The binder covers a patch of β-strands and neighbouring loops, rich in aromatic side chains and bordered by helices, on an HTH merR-type domain-containing protein from Cyanobacteriota. It is a 67-residue minibinder that meets this surface with two helices, a short strand and loops.

Target sequence: MQPLRHRINPQTFVITLQQIAKYLKINPKRILNWEKWYNVLWVHIEGLGGYFISYRQLEQWIAACRTLIRFCPNMETLNTLWLLIQQESPRYTKEGFSRLAAIWQQRQTYLRDRYVTMRKSWHTR

Starting binder: QEPPESLRFFSPEEKKEIDAFAEDVWELGGGPGGPDFRFPANASPEQILELLEELLEKLRKAKAEQQ

The structures and binding effects described here all come from computation, with nothing tested at the bench. Each step alters the parent sequence, meaning the best design so far, and is judged against it.

## Step 1: F10D

F10D is predicted to diminish binding. In the parent sequence, Phe10 extends from a loop to lie against the target's Trp37 and Trp42. With aspartate there, the binder cannot be placed with confidence, probably because a small, charged group is a poor partner for two indole rings. Phe10 stays.

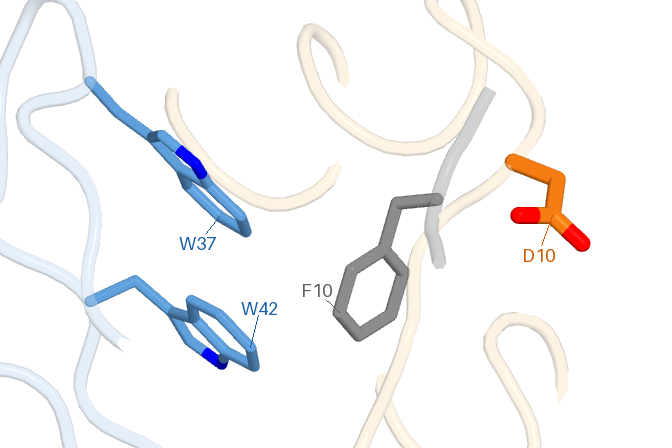
F10D laid onto the parent's pose, with the old side chain in gray, the new one in orange and the target's Trp37 and Trp42 in blue. These views use one predicted model apiece and draw its polar contacts as dashes; some don't hold up in repeat predictions, and the text doesn't count them.

## Step 2: F39D

F39D is expected to hurt badly. Phe39, on the binder's strand, makes a backbone hydrogen bond to the target's Gly50 and rests against both that residue and Phe52. The variant has no reliable bound arrangement and is dropped. Aspartate could in principle make the same backbone bond, so the likelier problem is a charge buried where a nonpolar group belongs.

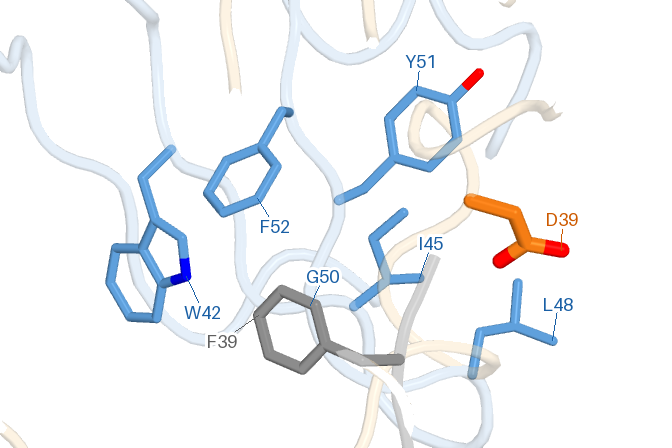
F39D overlaid on the parent's pose, near target residues including Gly50, Tyr51 and Phe52.

## Step 3: F10Q

The change F10Q is predicted to diminish binding. Glutamine replaces the ring that covers the target's Trp37 and Trp42, and the binder's position becomes uncertain. Since a neutral side chain also falls short, lost aromatic packing explains the results here better than charge alone. The parent sequence stands.

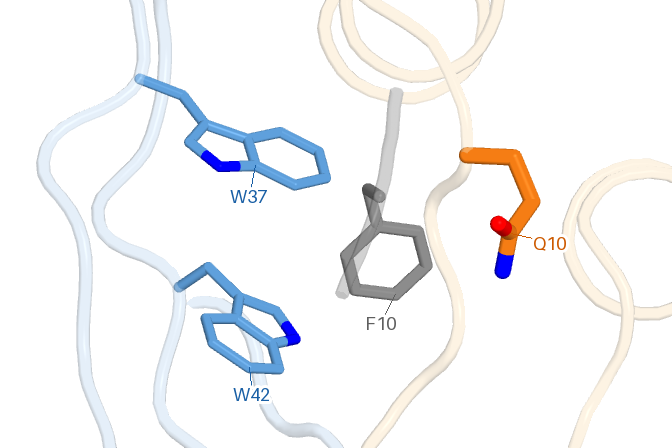
F10Q beside the target's Trp37 and Trp42.

## Step 4: E5S

E5S is expected to hurt. The binder's loop residue Glu5 touches the target's Leu32 and Glu46 and hydrogen-bonds to the backbone of Gly47. Serine may be too short to reach them, although the variant gives no dependable complex in which to check. Glu5 is retained.

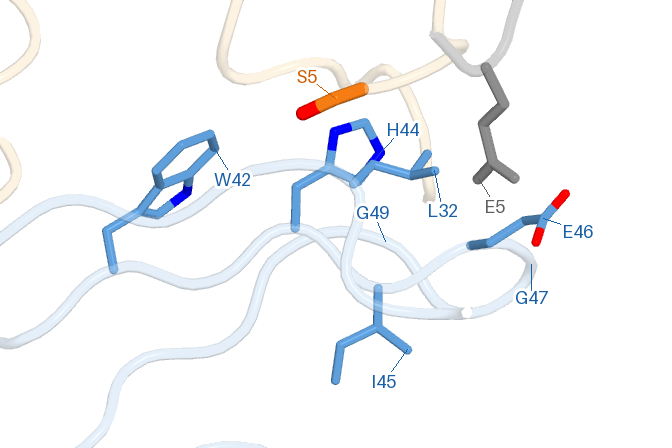
E5S laid onto the parent's pose, with target residues including Leu32, Glu46 and Gly47.

## Step 5: A41L

With A41L, predicted binding stays about the same. Ala41, in a binder loop, only grazes the target's His44 and Gly49, and leucine merely brushes His44, so the added bulk seems to find little to hold. The binder's Glu5 also loses its contacts with target Glu46 and Gly47, at no evident cost. The change is not kept.

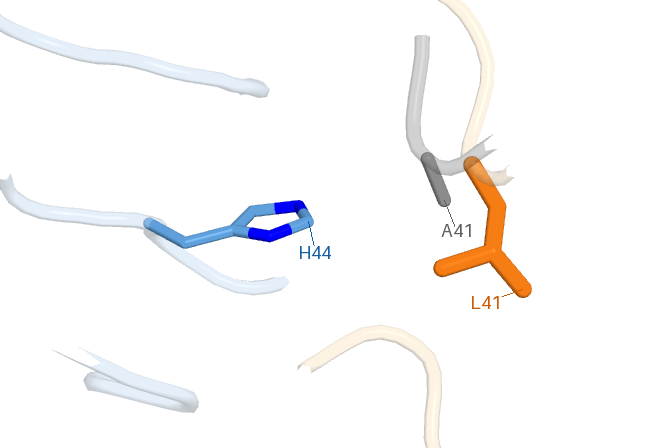
A41L near the target's His44, with the old binder laid onto the new pose.

## Step 6: K15S

K15S is predicted to diminish binding. From the binder's first helix, Lys15 forms a salt bridge with the target's Glu35 and leans on Trp37. Serine has neither the charge nor the long hydrocarbon stem, and no convincing complex emerges. Either loss could be responsible, and Lys15 remains.

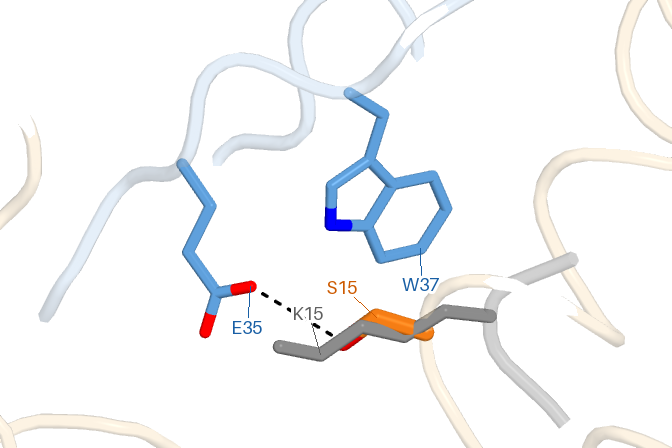
K15S with the target's Glu35 and Trp37.

## Step 7: E23A + R38E + F39P

Together, E23A + R38E + F39P are expected to hurt severely. In the parent sequence, Glu23 on the first helix touches target Asn39 and pairs with target Arg91, while the strand's Arg38 lies against target Leu48 and Tyr51.

Alanine cannot form the salt bridge, glutamate reverses a charge, and proline lacks the amide hydrogen used in strand pairing, which may disrupt the bond to target Gly50. The binder finds no clear placement, and the blame cannot be divided. All three are discarded.

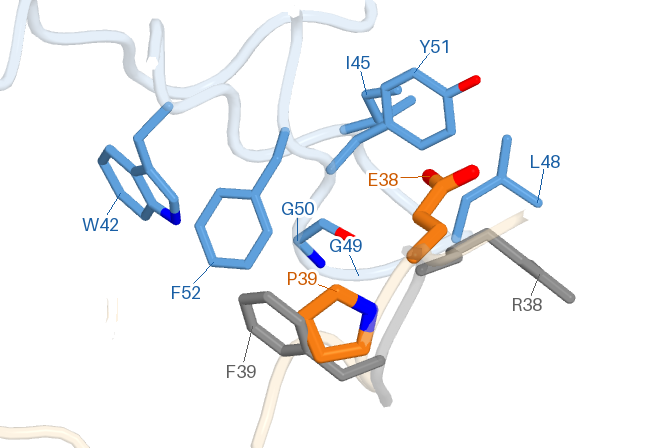
R38E + F39P overlaid on the parent's pose, near target residues including Leu48, Gly50, Tyr51 and Phe52.

## Step 8: K15D + E23D + F39V

K15D + E23D + F39V is predicted to diminish binding sharply. With no trustworthy complex for the variant, only the old contacts offer clues. On the binder, Asp15 would face the like charge of target Glu35, Asp23 has less reach toward target Arg91, and Val39 offers less surface to target Phe52. Any of these may contribute, and none is carried forward.

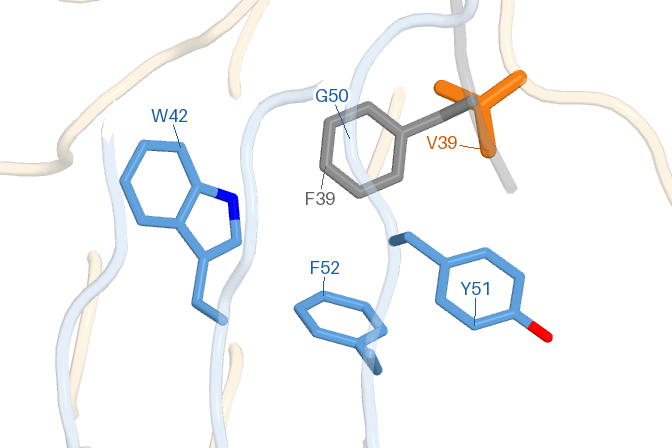
F39V laid onto the parent's pose, with the target's Trp42, Gly50, Tyr51 and Phe52.

## Step 9: A22D

The change A22D is expected to hurt greatly. Ala22, on the binder's first helix, fits against the target's Val40 and Phe52. Aspartate leaves the binding arrangement unresolved, plausibly because it forces a larger, charged group into a snug hydrophobic spot. Alanine stays.

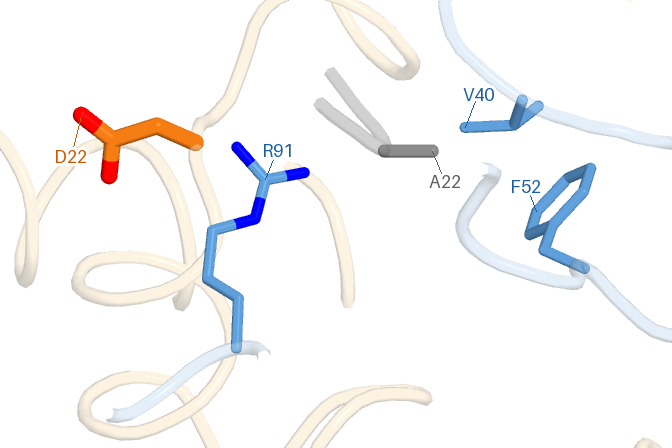
A22D overlaid on the parent's pose, beside the target's Val40, Phe52 and Arg91.

## Step 10: D19N

D19N is predicted to diminish binding by a wide margin. Asp19, also on the first helix, nestles against the target loop of Trp37, Tyr38 and Asn39. It hydrogen-bonds to that loop's backbone at Asn39 and Val40, and to the Asn39 side chain.

A carboxylate accepts hydrogen bonds on both oxygens, which suits a cluster of backbone NH groups. Asparagine is almost the same size but swaps one acceptor for a donor, which may be why the binder no longer settles into a definite position. Asp19 is retained.

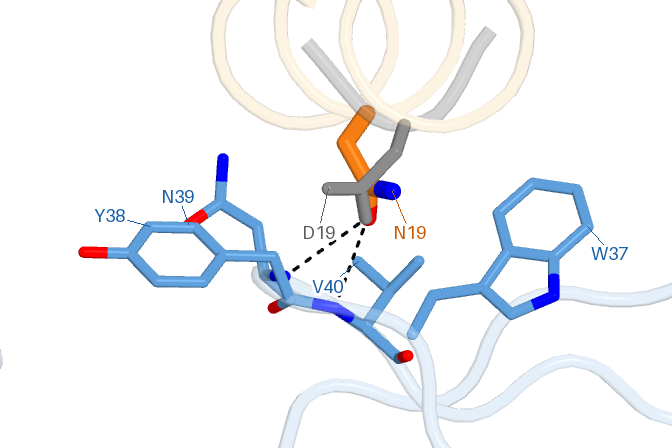
D19N against the target's Trp37, Tyr38, Asn39 and Val40.

## Step 11: F37L

F37L is predicted to boost binding. Phe37 on the binder's strand presses against the target's Phe52; leucine keeps that contact and adds a backbone hydrogen bond to the same residue. The smaller side chain may let the strands pair more closely.

Elsewhere, binder Asp19 gains contact with target Val40, and binder Trp26 with target Val40 and Phe52. Binder Glu5 lets go of target Glu46 and Gly47, and binder Phe39 loses its packing against target Gly50. Leu37 enters the parent sequence.

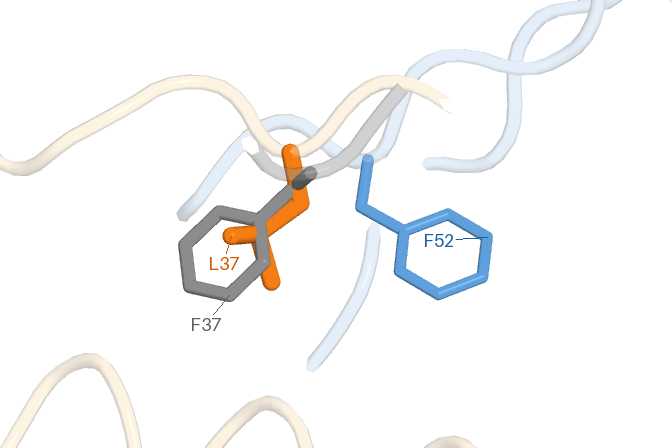
F37L beside the target's Phe52.

## Step 12: D36I

D36I is expected to help. Asp36, on the binder's strand, hardly reaches the target's Tyr51, whereas isoleucine sits against target Tyr23, Tyr51 and Ile53. A nonpolar, β-branched residue probably suits both this hydrophobic patch and the strand conformation.

Binder Trp26 and Pro35 gain contact with target Arg91, and Pro35 also with target Gln57, while a backbone hydrogen bond between binder Gly31 and target Pro90 disappears. Ile36 is carried forward.

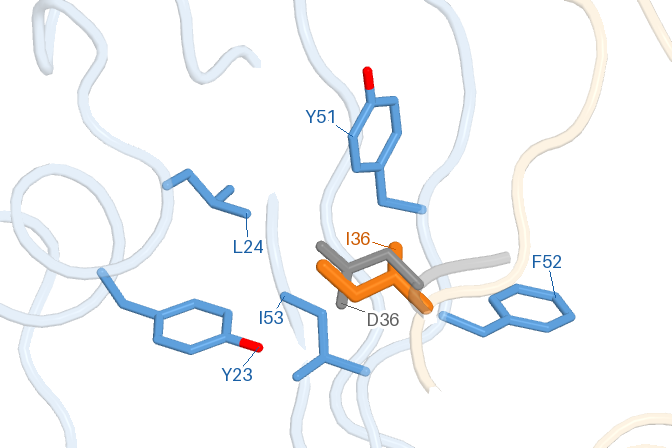
D36I among the target's Tyr23, Leu24, Tyr51, Phe52 and Ile53.

## Step 13: W26F + P35G + F39M

Together, W26F + P35G + F39M are predicted to boost binding. On the binder's first helix, Phe26 covers the same target residues as tryptophan: Val40, Phe52, Ile53, Ser54 and Arg91. Binder Met39 preserves the backbone bond to target Gly50 and the contact with Phe52, so a ring appears dispensable there.

The visible difference is at binder loop position 35, where proline's packing against target Gln57 and Arg91 gives way to backbone hydrogen bonds with target Ser54 and Pro90. Glycine's flexibility and free NH could allow this, but no change is tested alone, so the credit belongs to the set. All three join the parent sequence.

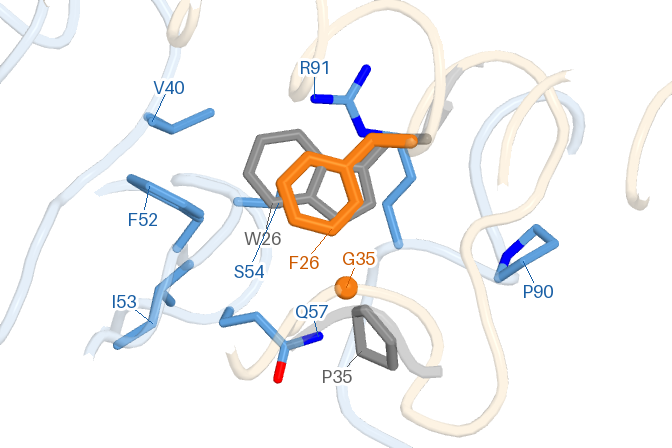
W26F + P35G with target residues including Phe52, Ser54, Gln57, Pro90 and Arg91.

## Step 14: F10L

F10L is expected to hurt. The binder's Phe10 spans target Trp37 and Trp42, but leucine reaches only Trp37. New contacts from binder Leu7 to target Trp42 and from binder Ala22 to target Phe52 apparently do not compensate. Taken with aspartate and glutamine, this suggests that the site favors a broad, flat ring. Phe10 stays.

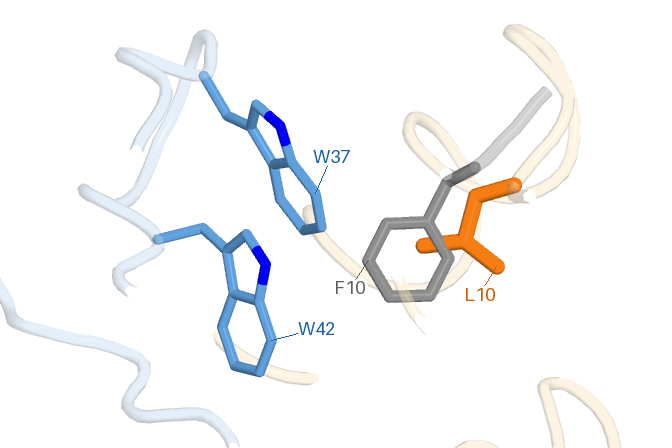
F10L next to the target's Trp37 and Trp42.

## Step 15: E23D

On its own, E23D is predicted to diminish binding. Aspartate keeps both the contact with target Asn39 and the salt bridge to Arg91, so the local contacts do not explain the result. Binder Gly35 loses its backbone bond to target Pro90 and binder Ala22 gains contact with target Phe52, perhaps reflecting a small shift to accommodate the shorter side chain. Glu23 remains.

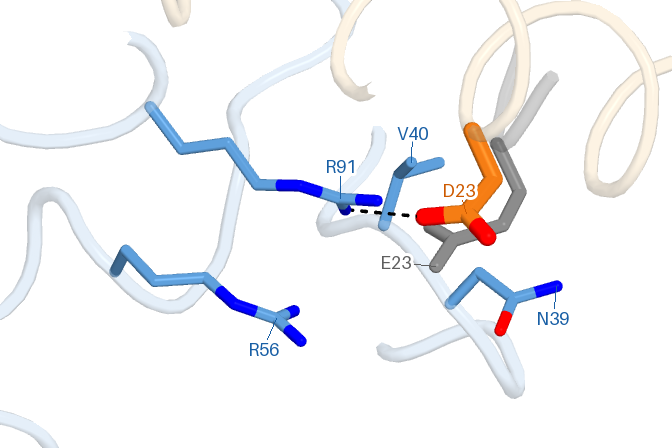
E23D with the target's Asn39, Val40, Arg56 and Arg91.

## Step 16: P3D + S6M + A41P

P3D + S6M + A41P is expected to make little difference to binding. All three lie in binder loops, and position 3 has no lasting target contact before or after. Ser6 skims target Leu32 and His44, whereas methionine settles against His44. Proline at 41 trades alanine's glancing contacts for packing against target Leu48.

Hydrogen bonds from binder Gly35 to target Pro90 and from binder Arg38 to the backbone of target Leu48 are lost, possibly cancelling the gains. The parent sequence is unchanged.

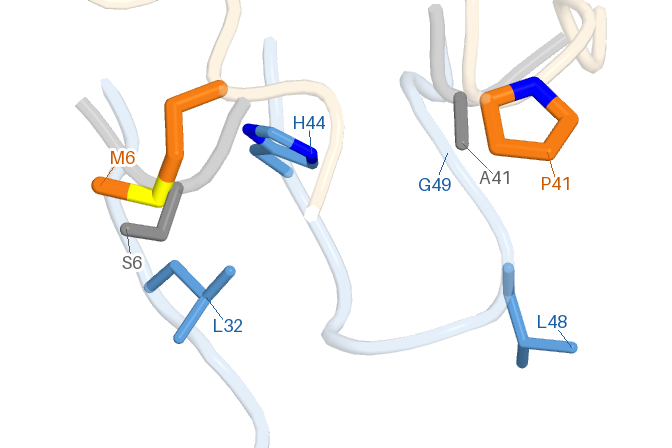
S6M + A41P near the target's Leu32, His44, Leu48 and Gly49.

## The design and its target

The best design is the one from step 13, carrying W26F + P35G + D36I + F37L + F39M. It is predicted to bind far better than the starting binder, and its interface is modelled with confidence.

Final sequence: QEPPESLRFFSPEEKKEIDAFAEDVFELGGGPGGGILRMPANASPEQILELLEELLEKLRKAKAEQQ

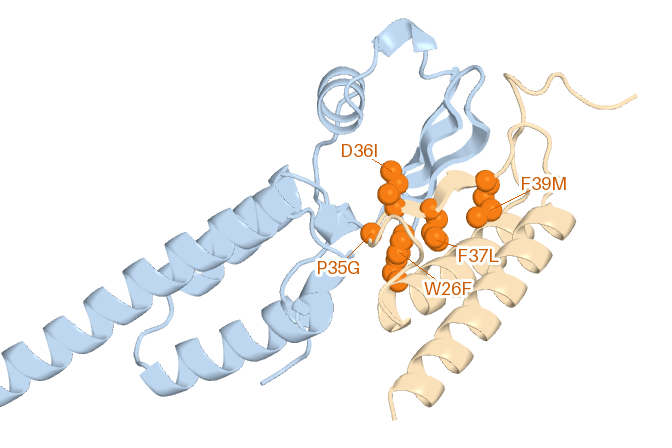
The whole final complex, with the target in pale blue, the binder in pale orange and side chains that differ from the start as orange spheres.

The predictions favor a binder that pairs its backbone with the target from Gly50 to Ser54 and surrounds target Phe52 with nonpolar side chains, here the binder's Ile18, Phe26, Leu37, Met39 and Ile48. Along the binder's strand, they prefer isoleucine to aspartate at 36 and leucine to phenylalanine at 37, with a sizeable hydrophobic residue at 39. Glycine at 35 is supported only as part of a combination.

Elsewhere on the binder, they favor an aromatic ring at 10 across the two target tryptophans, a small nonpolar residue at 22, and aspartate at 19 to accept the target loop's hydrogen bonds. Lysine at 15 and glutamate at 23 supply opposite charges for the target's Glu35 and Arg91. Glutamate is also preferred to serine at 5, although its starting contacts do not persist.

The single changes to avoid most, by predicted cost, are aspartate at binder position 22 or 39 and asparagine at 19. The loop changes tried at 3, 6 and 41 offer no clear predicted gain.